# Shaping a minibinder against a Wohlfahrtiimonas lyase

The starting design was a helical minibinder of 91 residues, with no reliably modelled position on its target, a chorismate--pyruvate lyase family protein from Wohlfahrtiimonas. All structures and binding effects here came from computation rather than measurement.

Target sequence: MNHKDWYSAQSLKQLLEDYDYDRKQYQPLLSVQSLTQGLEMLNPNFSVELLQLSENFLPNYDNSLAEQLLHGQRCFSRRVILKLDNIPVIWAESLCDIDSFFWRNYLNCGTQSLGRKLFSGNMIDRTEFSYKMFDLESLPFELPESSYGFKSLIARQSTFIYQGENLCLTEWYLPNLRRFFSD

Starting binder: SMELDFMIEFLFDLMAAENDDDMIKAEDVKKAVKKYKKENKEMEKVADEFLEGKESVDKDEFMELFERFKEVVGEDNLKTILREASRDYLQ

Folding the sequences together gives this model.
Amino acid sequence: MNHKDWYSAQSLKQLLEDYDYDRKQYQPLLSVQSLTQGLEMLNPNFSVELLQLSENFLPNYDNSLAEQLLHGQRCFSRRVILKLDNIPVIWAESLCDIDSFFWRNYLNCGTQSLGRKLFSGNMIDRTEFSYKMFDLESLPFELPESSYGFKSLIARQSTFIYQGENLCLTEWYLPNLRRFFSD
Amino acid sequence: SMELDFMIEFLFDLMAAENDDDMIKAEDVKKAVKKYKKENKEMEKVADEFLEGKESVDKDEFMELFERFKEVVGEDNLKTILREASRDYLQ
């Protein structure tokens, strides 16, 4: 079991300490509901690069929410890089079932942030975040640049739920995010 | 507004990040108010009244305090203060 290596929000502070992440700098961005809005507080020059928006096979890394909640061997995926000052700081992936009309239509909104497009009504629920440390070799993407001494990258994961249809969101915090924090 | 609520909550999380109890000491809130709005005595008065008798505040109390700040300085001015404070705490 698992441990699966996905940890609850109650374990986040200890997880950060165990991997030598600075709690003061990282915990607010790991806990914030809208990562886009949190990044914009760091630096107003925020942008999104769309990497993929298509049907695809389920990813072959340990994404325990997608394996539990999505059906079949294929999904609809959106993969983006979030940038500050044109520097990659977050790699993000949203997955839904191929037959999820709501989430596929929602994800076809181009390069806009998911957080800005979510309805404020009571019809969309969101699970609490869970957290995992990914060894660099376990990442589902190539780092855009050097790891800068990081041995593992933290990711957070949550699910949005609309009338039983799931959108699994995973966000990896890239090494260059640290450049936007003070000492 | 929803944007204002986000900014207030984010500042709380920044100020409480090193604390294990998810609280901010009242004296730290008073220091921050003095620092970011040095000539606005209305915010200091609101903070002094709200924080009287409290050793610390949780997130709900912090949100309530900032709703009172909004009433005396207006939403646009409060957003400017929140951006400045949040960037300083991140640095």

Each step made one or two substitutions in the parent, the best design up to that point.

## The binder's first helix

Were the binder to take on Phe6 to Arg, the predicted result would be a loss of binding. Neither version settled into a dependable pose, so contacts could not explain the difference.

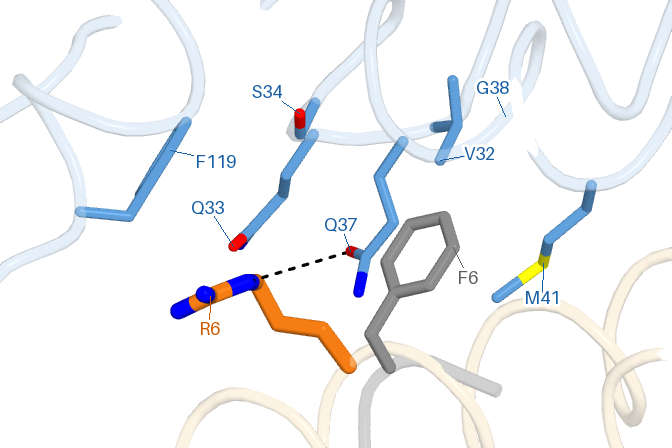
Phe6 to Arg near target Val32, Ser34, Gln37 and Gly38, with the old side chain gray, the new one orange and target residues blue. In every panel, a dashed line is a polar contact in that particular model; the text counts only contacts that most of the models share.

The modelled interaction of the Ala17 to Val variant gained greatly in strength, making it the new parent. The binder now had a defined position, with Val17 resting against target Lys24, Gln27 and Pro28 and forming a backbone hydrogen bond to Arg23. Valine's extra methyl groups probably filled space that alanine left empty.

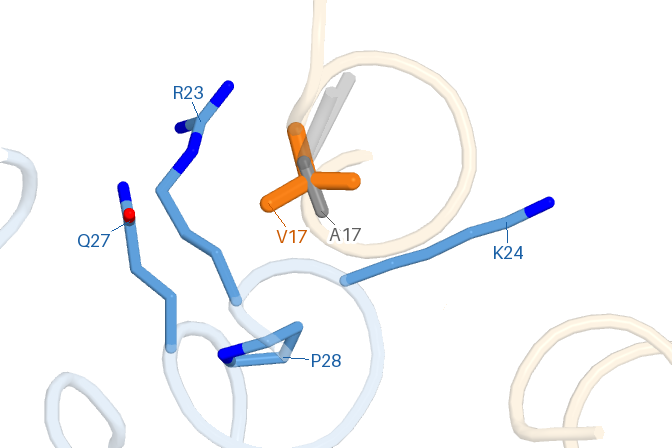
Ala17 to Val, with target Arg23, Lys24, Gln27 and Pro28.

## Around target Met41

With Arg83 to Glu and Arg87 to Lys, both in the fifth helix, the binder was expected to bind less tightly. Arg83 had lain against target Met41, and Arg87 had hydrogen-bonded to the backbone of Met41 and Leu42. Their replacements only grazed Met41. Arginine's reach and multiple hydrogen-bond donors may suit this patch, though neither substitution was tested alone.

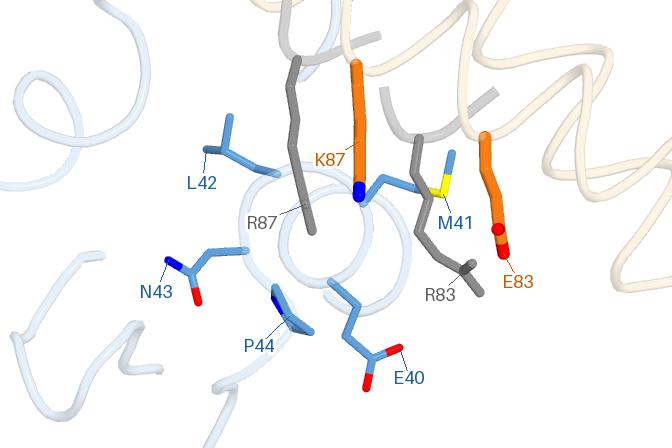
Arg83 to Glu and Arg87 to Lys, with target Glu40, Met41 and Leu42.

Changing Glu3 to Trp, early in the first helix, brought a predicted loss of binding. Glutamate had merely brushed target Gln37, whereas tryptophan covered Gln37 and Met41. Binder Arg83 gained a hydrogen bond to the target's Glu40 backbone, but Arg87 lost its bond to Met41, so the large ring may have disturbed its neighbours.

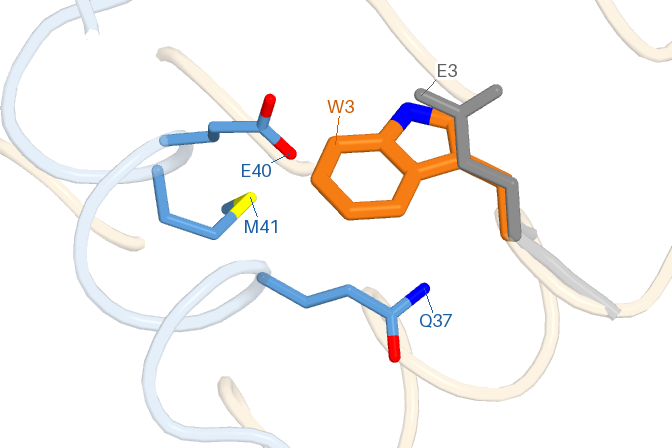
Glu3 to Trp, with target Gln37, Glu40 and Met41.

## Beside target Arg23 and Lys24

The Glu18 to Leu variant gained predicted strength over the parent and replaced it. In the loop after the first helix, glutamate had made only glancing contact with target Arg23 and Lys24, while leucine settled against Lys24. Lysine has a long hydrocarbon stem beneath its charge, which plausibly offered leucine a nonpolar surface.

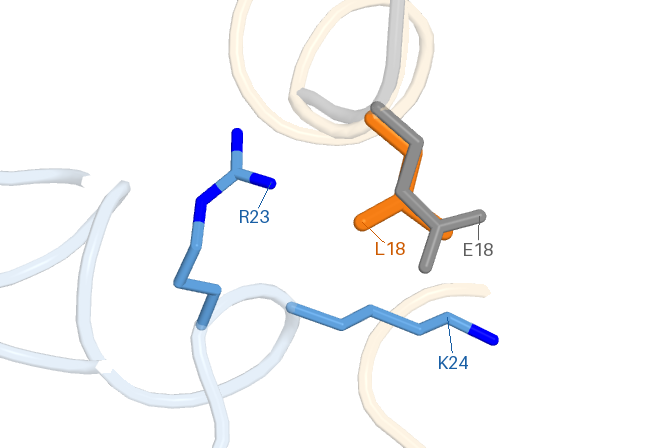
Glu18 to Leu, with target Arg23 and Lys24.

With Asp20 to Pro, the binder was expected to bind about as tightly, and the parent was kept. Proline gave up this loop position's salt bridge to target Lys13 and found no lasting contact. The bridge apparently contributed little, as is common for charge pairs exposed to water.

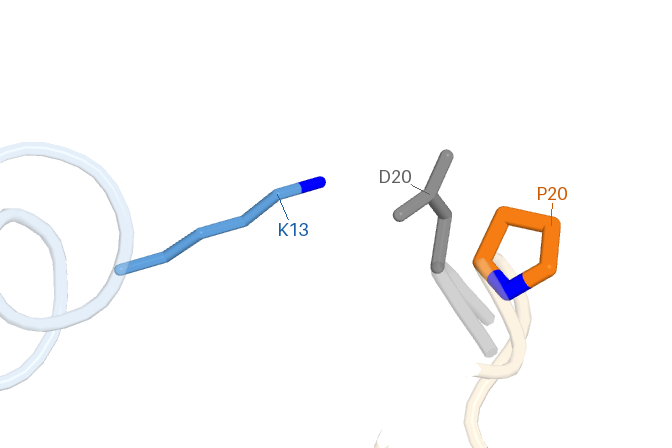
Asp20 to Pro, with target Lys13.

Were the binder to take on Val17 to Tyr, the predicted result would be a large loss of binding. Valine's fit against target Lys24, Gln27 and Pro28 gave way to a complex with no dependable pose. Alanine had seemed too small here, and tyrosine was probably too large.

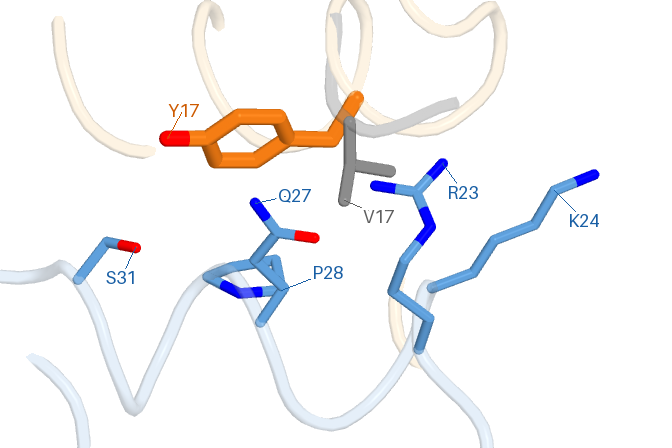
Val17 to Tyr, with target Arg23, Lys24, Gln27, Pro28 and Ser31.

## The two chain ends

The computed interaction strengthened with Gln91 to Lys, which was carried forward. Glutamine, the binder's last residue, had leaned on target Asp183. Lysine kept that contact, reached Ser182 and formed a salt bridge with Asp183, suggesting that a positive charge suited the target's acidic end.

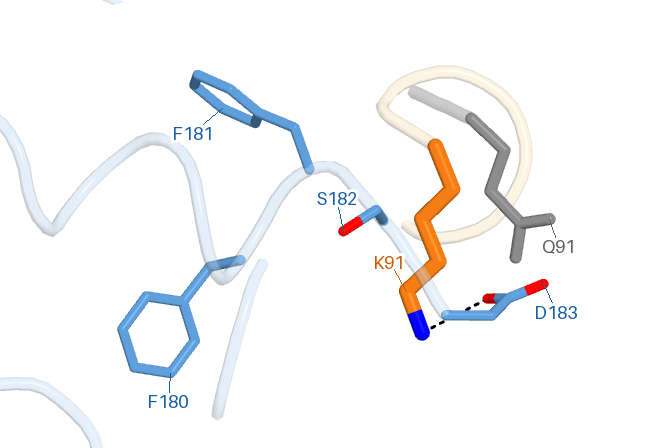
Gln91 to Lys, with target Phe181, Ser182 and Asp183.

## Along the target helix bearing Pro28

With Leu14 to Lys in the first helix, the binder was expected to bind far less tightly. Both side chains lay against target Pro28, but with lysine present, binder Leu90 lost hold of target Leu42 and Phe181. A new backbone hydrogen bond from Arg87 to target Ser182 did not compensate. A charge on this nonpolar face was probably costly to bury.

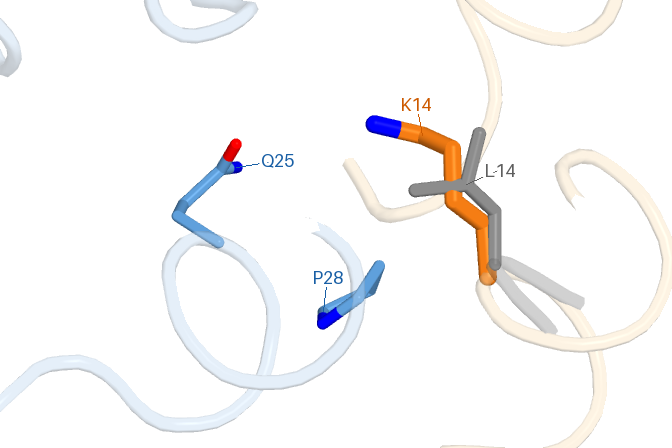
Leu14 to Lys, with target Gln25 and Pro28.

Trimming Leu18 to Ala led to a predicted loss of binding. In this parent, leucine rested on target Arg23, while alanine scarcely reached Arg23 or Lys24. Taken with the glutamate result, this suggested that the position needed nonpolar bulk.

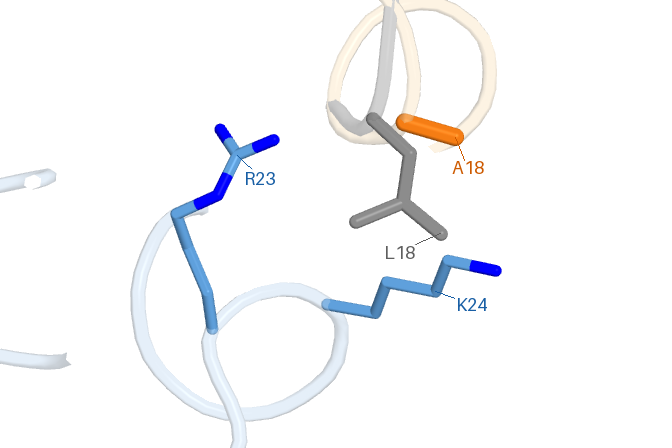
Leu18 to Ala, with target Arg23 and Lys24.

The Phe10 to Tyr variant made a stronger modelled interaction and became the parent. Its ring, on the first helix, stayed against target Pro28 and Met41 and exchanged Leu29 for Val32. Binder Tyr89 gained a backbone hydrogen bond to target Lys24, while Leu90 left Leu42. No hydrogen bond appeared for the added hydroxyl, so the gain may have come from a small shift in seating.

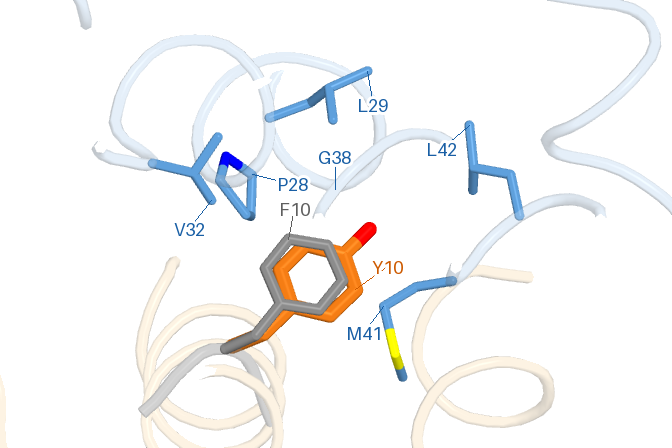
Phe10 to Tyr, with target Pro28, Leu29, Val32 and Met41.

## The binder's fourth helix

With Glu61 to Gln, predicted binding stayed about the same, and the parent stood. Neither residue made lasting contact with the target, which probably explained why removing the charge mattered so little. Binder Tyr89 lost its bond to target Lys24 at no evident cost.

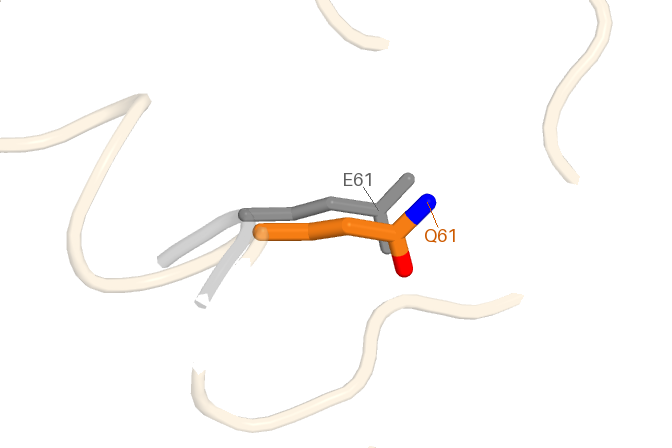
Glu61 to Gln, with no target residue near enough to draw.

## Near target Phe181 and Pro28

Were the binder to take on Leu18 to Glu together with Leu90 to Ile, the predicted result would be weaker binding. Glu18 gave up leucine's close contact with target Lys24. At the end of the fifth helix, Ile90 still met target Phe181 and traded packing against Gln25 for a backbone hydrogen bond to it. Undoing the earlier gain at position 18 could account for the loss, leaving isoleucine's own effect unknown.

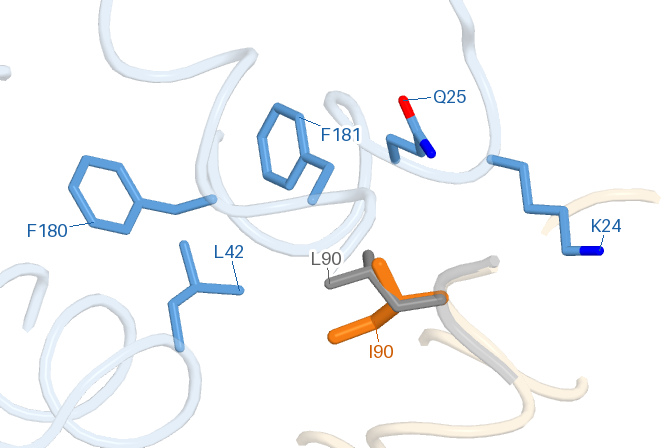
Leu90 to Ile, with target Gln25, Leu42 and Phe181.

The variant combining Asp13 to Leu and Leu90 to Val gained predicted strength, and both substitutions were kept. In the first helix, Leu13 lay against target Pro28, which aspartate had only skimmed. Val90 retained target Phe181, added Leu42 and made a backbone hydrogen bond to Gln25 in place of leucine's packing there. Both offered plausible nonpolar gains, and the credit could not be divided.

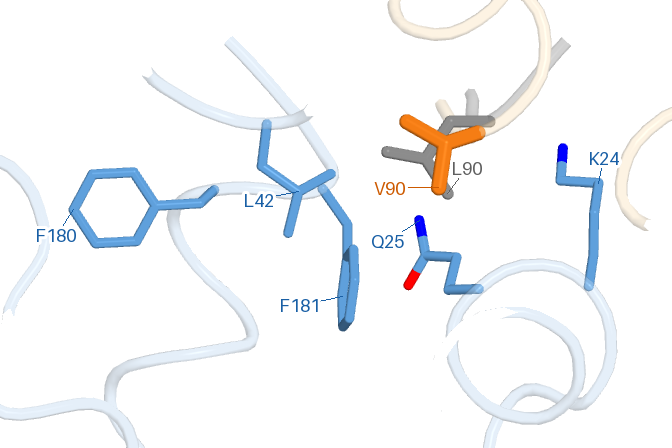
Leu90 to Val, with target Gln25, Leu42 and Phe181.

## From target Val32 to Met41

With Tyr10 to Ile, the binder was expected to bind much less tightly. Isoleucine kept target Met41 but left Pro28 for Val32 and Gln37. Binder Phe6 lost target Val32 and Gly38, Glu9 picked up Val32 and Gln33, and Val90 lost its bond to Gln25. The first helix seemed to have slipped without a flat ring spanning Pro28 and Met41.

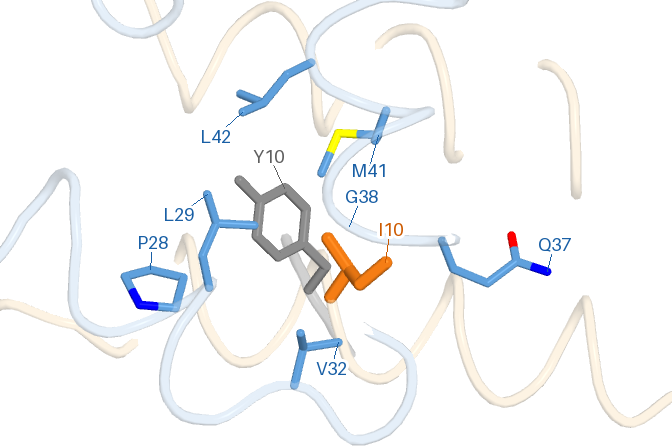
Tyr10 to Ile, with target Pro28, Val32, Gln37 and Met41.

Pairing Phe6 to Leu with Tyr10 to Phe gave a predicted loss of binding. Leu6 held target Ser34 and Gln37 but let go of Val32 and Gly38. Phe10 spread onto Leu29, Val32 and Gly38, while binder Val90 again lost its bond to target Gln25. Phenylalanine had already trailed tyrosine at position 10, so Leu6 could not be singled out.

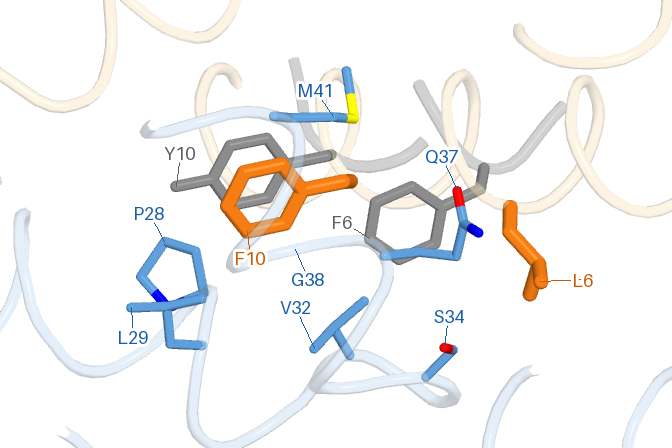
Phe6 to Leu and Tyr10 to Phe, with target Pro28, Val32, Ser34, Gly38 and Met41.

## What this target wants

The best design carried Tyr10, Leu13, Val17, Leu18, Val90 and Lys91. It had a confidently modelled interface and was predicted to bind far better than the start.

Final binder: SMELDFMIEYLFLLMAVLNDDDMIKAEDVKKAVKKYKKENKEMEKVADEFLEGKESVDKDEFMELFERFKEVVGEDNLKTILREASRDYVK

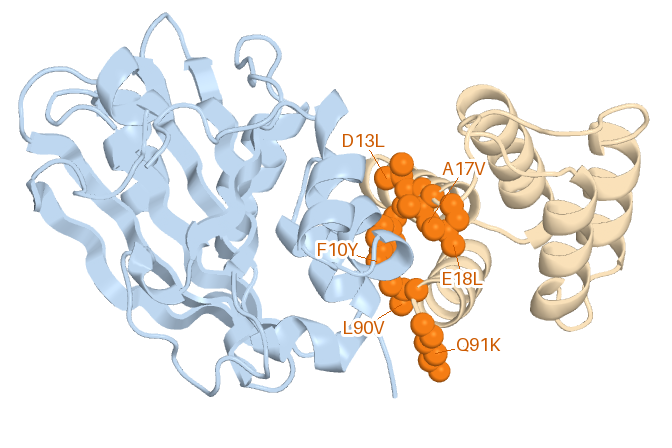
The final complex, with the target pale blue, the binder pale orange and side chains changed from the start as orange spheres.

The predictions favored a largely nonpolar first helix gathered around target Pro28, with compact valine at binder position 17, leucine at 14 and an aromatic ring, preferably tyrosine, at 10. Phe6 extended this face toward target Gly38, and Leu18 covered the stem of Lys24. At the binder's other end, they favored keeping Arg83 and Arg87 against the target backbone at Glu40 and Met41, and placing lysine at 91 opposite Asp183. Leu13 and Val90 were supported only as a pair.

The predictions argued against tryptophan at binder position 3, isoleucine at 10, lysine at 14, alanine or tyrosine at 17, and alanine or glutamate at 18. Positions 20 and 61 tolerated the substitutions tried.